User: The target is a tail assembly chaperone from Dyella.
Target sequence: MSTMEAFAIRQRANDGRRVALTLPDGSPTDHWLQIRSQWSDAFRQAREEAMQQVARMAQAGKAELDAALEQSLLAVRAALVSDWSFDEPCVPDNVCAFLREAPQIAELVDRAGADDQAFFGNAFASSPTG
Starting minibinder: SEEERVERLLEVLFFILRMARLSPPEAEFLIRAILRRARRRGGLGNARIAREAARQIEGVLRRLDPSLERTLERIEEAIRRFEASQ

Predicted complex (target, then binder):
């Protein structure tokens, strides 16, 4: 049990980590996102919902399909964001709108969610020598 | 056009494969199999050939990783909707 517990990452994946935001020119800000890991339950569920939605669009016209693909990708990325420093409520519609207007932040969210070492470094690190 | 319809089916399948976290080489291999079969049998304008290739990809995924059951269900649904839009 205790040895297997060292491999357990679900709670940390769901809790996420704080990521500071910079302006497009690289200048620091006081703003941040709380970003879940790619292994989080919310991200897995969002991916499953996106597959379902997009599969229903296989007969759609090009413009309708392109819009559905864009929105589905934004929704999947938005599921990684559990909280933020902005005054607006951190809810899916608001997060999607922000990521649509800040594509460089959407890419940051993807990279931050995929950075397993940042979430689980203690679980993946060698035991310290005492 | 029929070629455009087939291209949209491929976009849907590629999105589903990416969401299922297949590696880029695996996803490209599967999509490339559809394109290769379509070219041999008369091009992307032949929806029946594209459907047959997509079902072959479904079969490969089922053998490769049976745990992809939800992904396979979404691929099957996409094929059914593509066929129904004729």
């Amino acid at each position: 049990m205790s040895t297997m517990e060292a491999f357990a990452i679900r709670q940390r994946a769901n809790d996420g980590r704080r990521v500071a935001l910079t302006l497009p020119d690289g200048s620091p800000t006081d703003h941040w996102l709380q970003i879940r890991s790619q292994w989080s339950d919310a991200f897995r569920q969002a991916r499953e919902e996106a597959m379902q939605q997009v599969a229903r669009m296989a007969q759609a016209g090009k413009a309708e399909l392109d819009a559905a693909l864009e929105q589905s990708l934004l929704a999947v990325r938005a599921a990684l964001v559990s909280d933020w420093s902005f005054d607006e409520p951190c809810v899916p519609d608001n997060v999607c709108a922000f990521l649509r207007e800040a594509p460089q932040i959407a890419e940051l969210v993807d990279r931050a969610g995929a950075d397993d070492q940042a979430f689980f470094g203690n679980a993946f690190a060698s035991s310290p020598t005492g | 056009s029929e070629e455009e319809r087939v291209e949209r089916l491929l976009e849907v399948l590629f999105f589903i494969l990416r969401m299922a976290r297949l590696s880029p080489p695996e996803a490209e291999f599967l999509i490339r199999a559809i394109l290769r079969r379509a070219r041999r049998r008369g091009g992307l304008g032949n929806a029946r050939i594209a459907r047959e290739a997509a079902r072959q990809i479904e079969g490969v995924l089922r053998r490769l990783d049976p745990s992809l059951e939800r992904t396979l269900e979404r691929i099957e649904e996409a094929i059914r909707r593509f066929e129904a839009s004729q």

Expert: All structures and binding outcomes here are computed predictions, untested by experiment.

User: Could R81Y cost the binder some of its grip on the target?

Expert: No, the predicted grip tightens. On the binder's fourth helix, tyrosine lies against target R56 and Q59, as arginine does. Removing a positive charge beside R56 may be what helps. This mutant becomes the template, the best design so far.

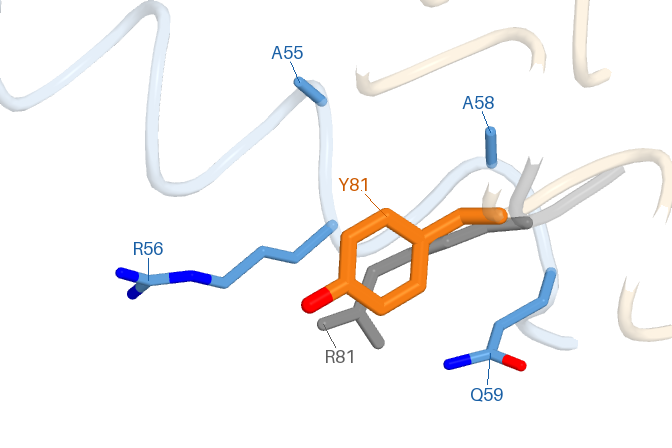
R81Y near target R56 and Q59, with the old side chain gray, the new one orange and target residues blue. The close-ups each come from a single predicted structure, whose polar contacts are dashed; the description keeps to bonds found in a majority of the models.

User: Does F15E damage the interface?

Expert: Yes, binding likely suffers badly. F15, on the binder's first helix, nestles among target A50, V54, L69 and S72. With glutamate there is no reliable pose, probably because this largely nonpolar patch cannot accommodate a charge.

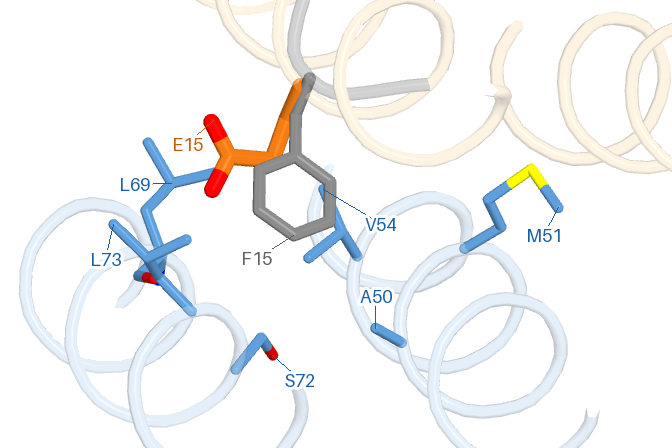
F15E overlaid on the earlier pose, with target A50, V54, L69 and S72.

User: Is R8I neutral as far as binding goes?

Expert: No, it is predicted to be detrimental. Binder R8 hydrogen-bonds to the backbone of target A60 and rests along G61, K62 and L65. Isoleucine's side chain cannot make that bond, which may be why the mutant's placement becomes uncertain.

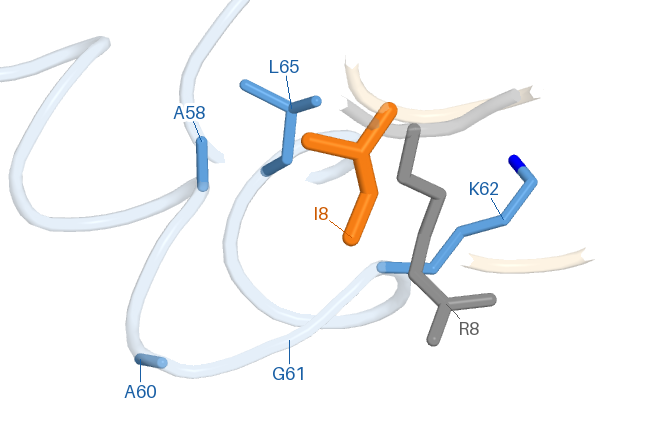
R8I beside target A60, G61, K62 and L65.

User: Evaluate V12E against the template.

Expert: It probably underperforms by a wide margin. Binder V12 sits against target V54, A58 and L65, and its replacement leaves no convincing bound arrangement. Burying a carboxylate among these hydrophobic side chains is presumably too costly.

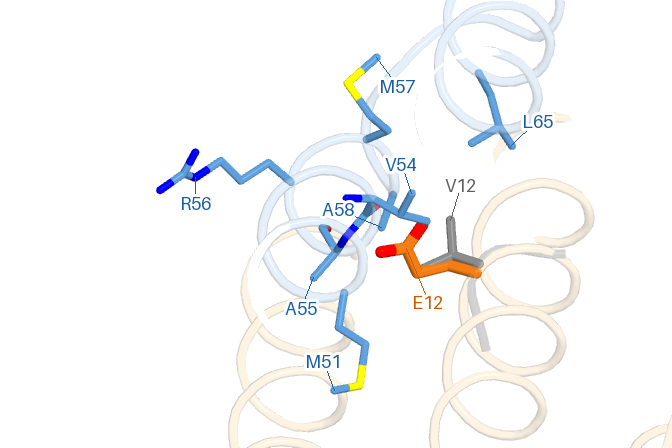
V12E overlaid on the earlier pose, with target V54, A58 and L65.

User: Choose one label for R74Y with Y81L: beneficial, detrimental or neutral.

Expert: Beneficial, by prediction. On the fourth helix, Y74 keeps arginine's contacts with target M51 and Q52 and adds a hydrogen bond to E48. L81 touches target R56 and Q59, as tyrosine does. The new bond is a plausible cause, though this mutant cannot separate the two replacements. Both enter the template.

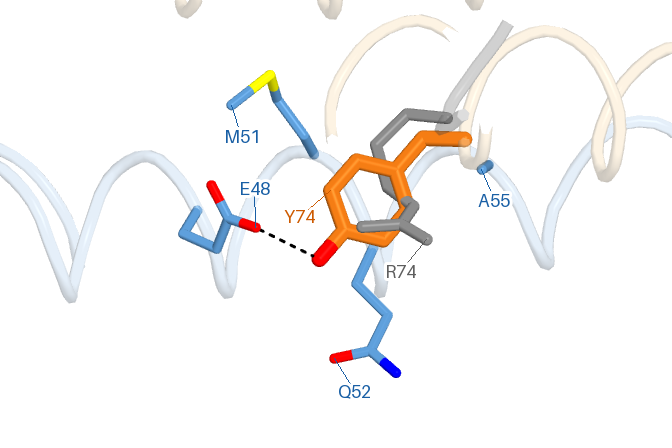
R74Y with target E48, M51 and Q52.

User: Does R21H lose or gain affinity?

Expert: Neither, in the prediction. Binder R21, in a loop, touches target W39 and R47, bringing two positive charges close together. Histidine eases that but keeps only the R47 contact, so the effects may cancel. The template keeps R21.

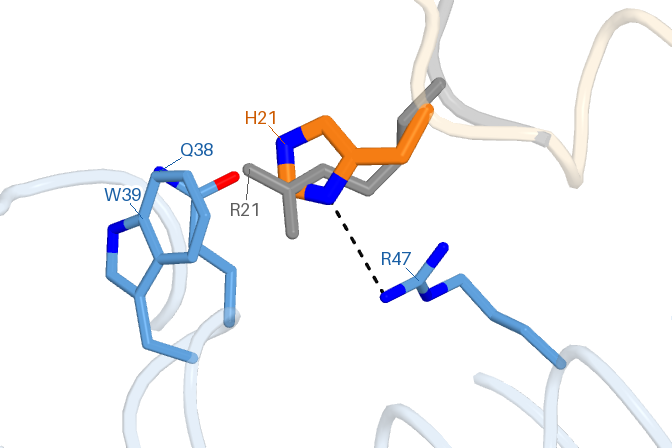
R21H near target W39 and R47.

User: Could E11L with R18K loosen the binder's grip?

Expert: Yes, the modelled grip loosens. On the first helix, L11 trades an unfavorable closeness to target D66 for contact with L65. Binder R18 lies near target R77, another positive charge, while K18 has no lasting partner. These changes look harmless, so the contacts do not explain the loss.

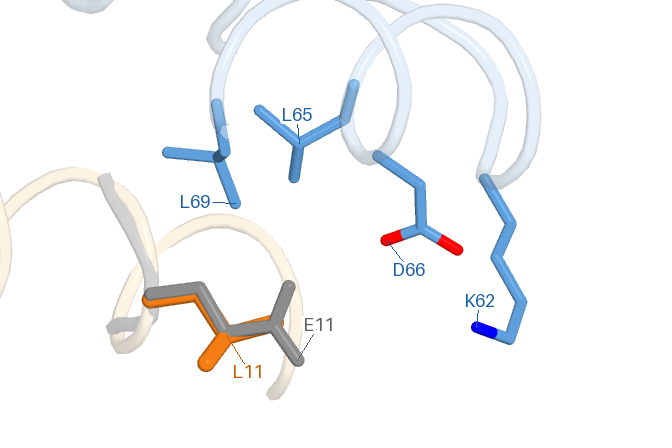
E11L near target L65 and D66.

User: Does the reversal Y74R harm the interface?

Expert: Yes, binding likely suffers. Arginine still reaches target M51 and Q52, but the hydrogen bond to E48 disappears. This isolates tyrosine's contribution and suggests that its ring and hydroxyl fit here better than a flexible positive side chain, even beside a glutamate.

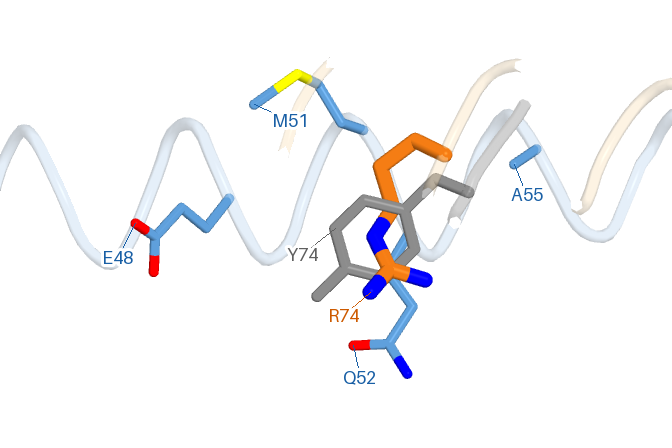
Y74R with target E48, M51 and Q52.

User: Is R21G with E73D a neutral change?

Expert: No, it is predicted to be beneficial, and both replacements join the template. G21 gives up the contacts with target W39 and R47, along with the charge repulsion. Binder position 73, on the fourth helix, has no steady partner before or after. Since histidine at 21 brings no gain, charge relief seems an incomplete explanation. Loop flexibility or D73 could contribute.

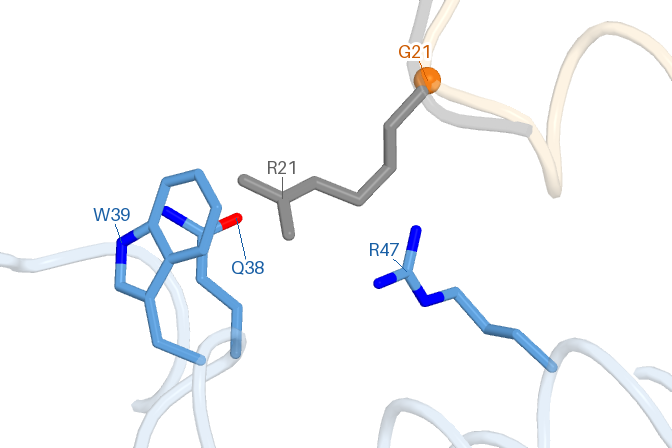
R21G near target W39 and R47.

User: How does S85A compare with the template?

Expert: It probably outperforms it and becomes the new template. Near the end of the fourth helix, serine touches target Q59, whereas alanine only grazes it. Elsewhere, binder T71 leaves target M51 and a binder loop engages: D65 forms a salt bridge with target R47, S67 meets R44, and L68 meets R47. Alanine favors helices, so the benefit may come indirectly, through how the binder sits.

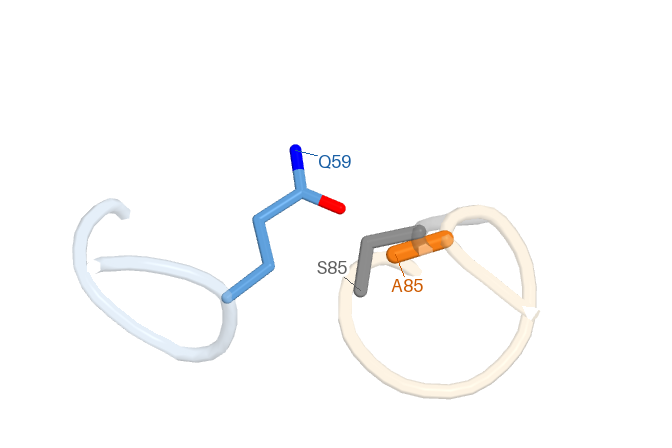
S85A beside target Q59.

User: Which label fits L9A with E11P: beneficial, detrimental or neutral?

Expert: Detrimental, and strongly so in the prediction, which finds no dependable pose. Binder L9 only brushes target A58, and E11 sits near the like-charged D66, so little direct contact is at stake. Proline may disrupt the first helix, and alanine may weaken the binder's own packing, but their shares are unknown.

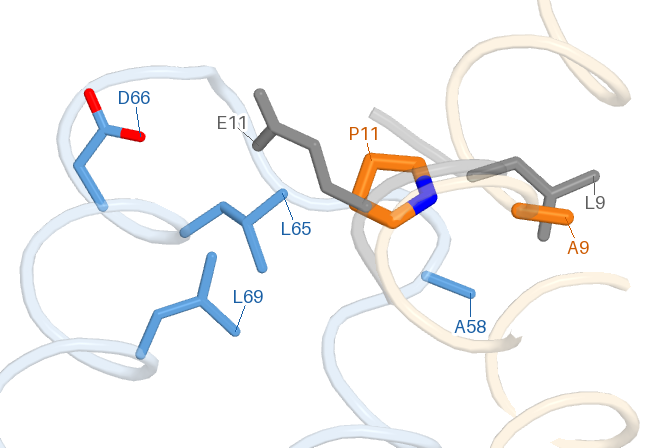
L9A and E11P overlaid on the earlier pose, with target A58, L65, D66 and L69.

User: Does L81Y gain or lose affinity?

Expert: It loses predicted affinity. Leucine now touches only target R56, and tyrosine adds Q59. Other contacts appear, including a salt bridge from binder R70 to target E48, but the loop contacts of binder D65, S67 and L68 vanish. Although tyrosine beats the original arginine, its bulk may shift this template away from a better fit.

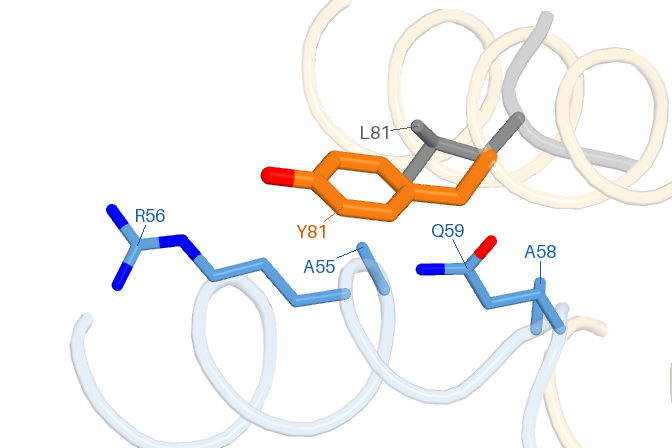
L81Y near target R56 and Q59.

User: Could I16M cost the binder some grip?

Expert: Yes, the predicted grip loosens sharply. Both side chains reach from the first helix to target M51 and A55. Binder E11 gains a salt bridge to target K62, but binder R8 loses K62, and binder D65 and S67 lose their partners. The longer, floppier methionine may unsettle the fit, though the local contacts do not explain so large a drop.

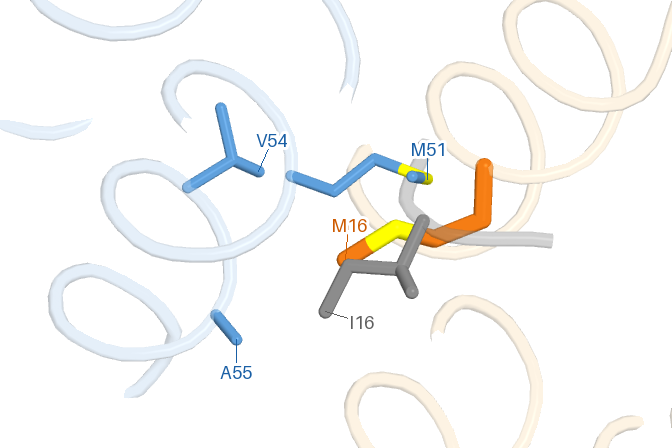
I16M against target M51 and A55.

User: Is M19Q with L81Y damaging to the interface?

Expert: Yes, binding likely suffers. On the first helix, Q19 keeps methionine's backbone hydrogen bond to target R47 and its contact with M51, but stops packing against R47 and V76. Y81 adds target Q59, while the binder's D65, S67 and L68 contacts again disappear. L81Y is unfavorable alone, so glutamine's part is unclear from this pair.

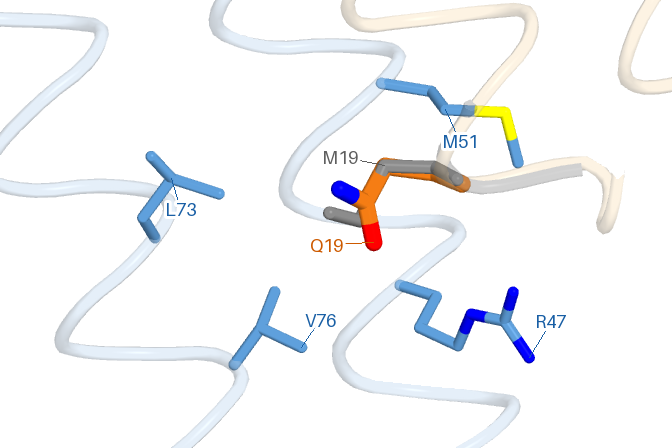
M19Q with target R47, M51 and V76.

User: Is M19Q neutral by itself?

Expert: No, it is predicted to be detrimental. The backbone bond survives, but packing against target R47 and V76 is again lost, and a new contact between binder F15 and target L73 does not compensate. This spot appears to need methionine's nonpolar reach more than a polar amide.

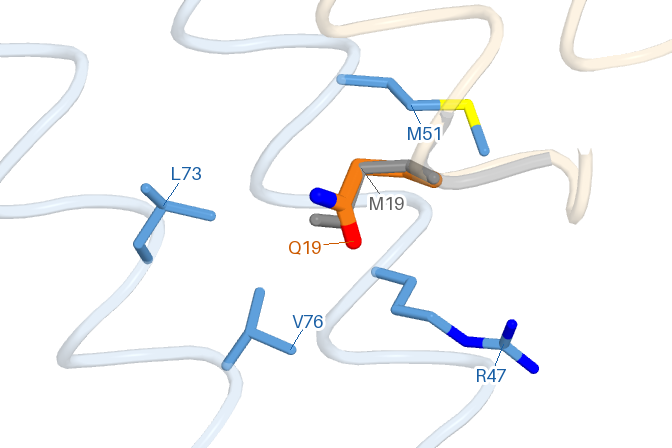
M19Q alone, with target R47, M51, L73 and V76.

User: Evaluate Y74F with L81I against the template.

Expert: It probably underperforms. F74 still lies against target E48, M51 and Q52 but lacks the hydroxyl that bonds to E48. I81 adds target A58 and Q59 to R56. Binder R70 pairs with target E48, while binder D65, S67 and L68 lose contacts with R44 and R47. The missing hydroxyl, isoleucine's different branching, or both could be responsible.

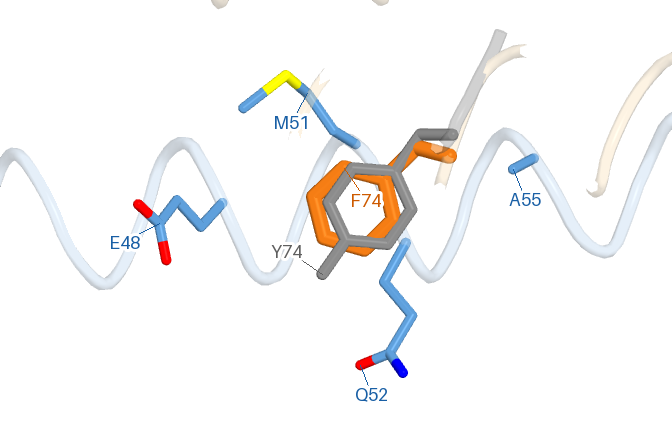
Y74F with target E48, M51 and Q52.

User: Which design is best overall, and what does this target want from a binder?

Expert: The best is the S85A mutant, which also carries R21G, E73D, R74Y and R81L. Its predicted interface is confident and far better than the starting one.
Final sequence: SEEERVERLLEVLFFILRMAGLSPPEAEFLIRAILRRARRRGGLGNARIAREAARQIEGVLRRLDPSLERTLDYIEEAIRLFEAAQ

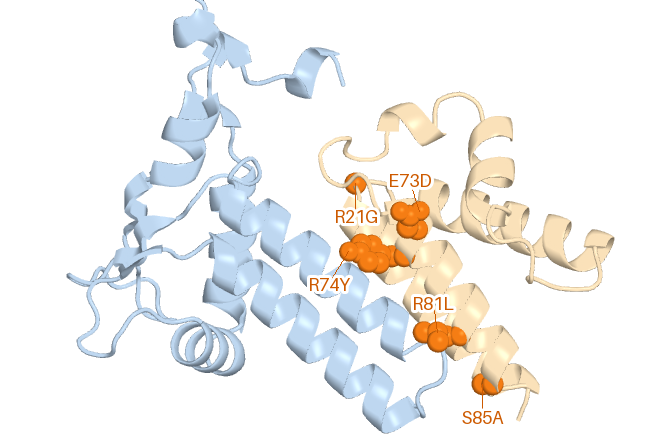
The final complex, with the target pale blue, the binder pale orange and side chains that differ from the start as orange spheres.

The predictions favor a hydrophobic face on the binder's first helix: valine at 12, phenylalanine at 15, isoleucine at 16 and methionine at 19, covering target M51, V54, A55, L65, L69 and V76. Beside it, they favor arginine at 8, bonded to the target's A60 backbone.

On the fourth helix, they prefer tyrosine at 74 to bond with target E48, leucine at 81 against target R56, and alanine at 85. The best design also holds its loop residues D65, S67 and L68 against target R44 and R47, and several weaker mutants lose those contacts despite gaining others.

The predictions argue against negative charge at binder positions 12 and 15, glutamine at 19, methionine at 16, a bulky ring in place of L81 and, more tentatively, proline within the first helix.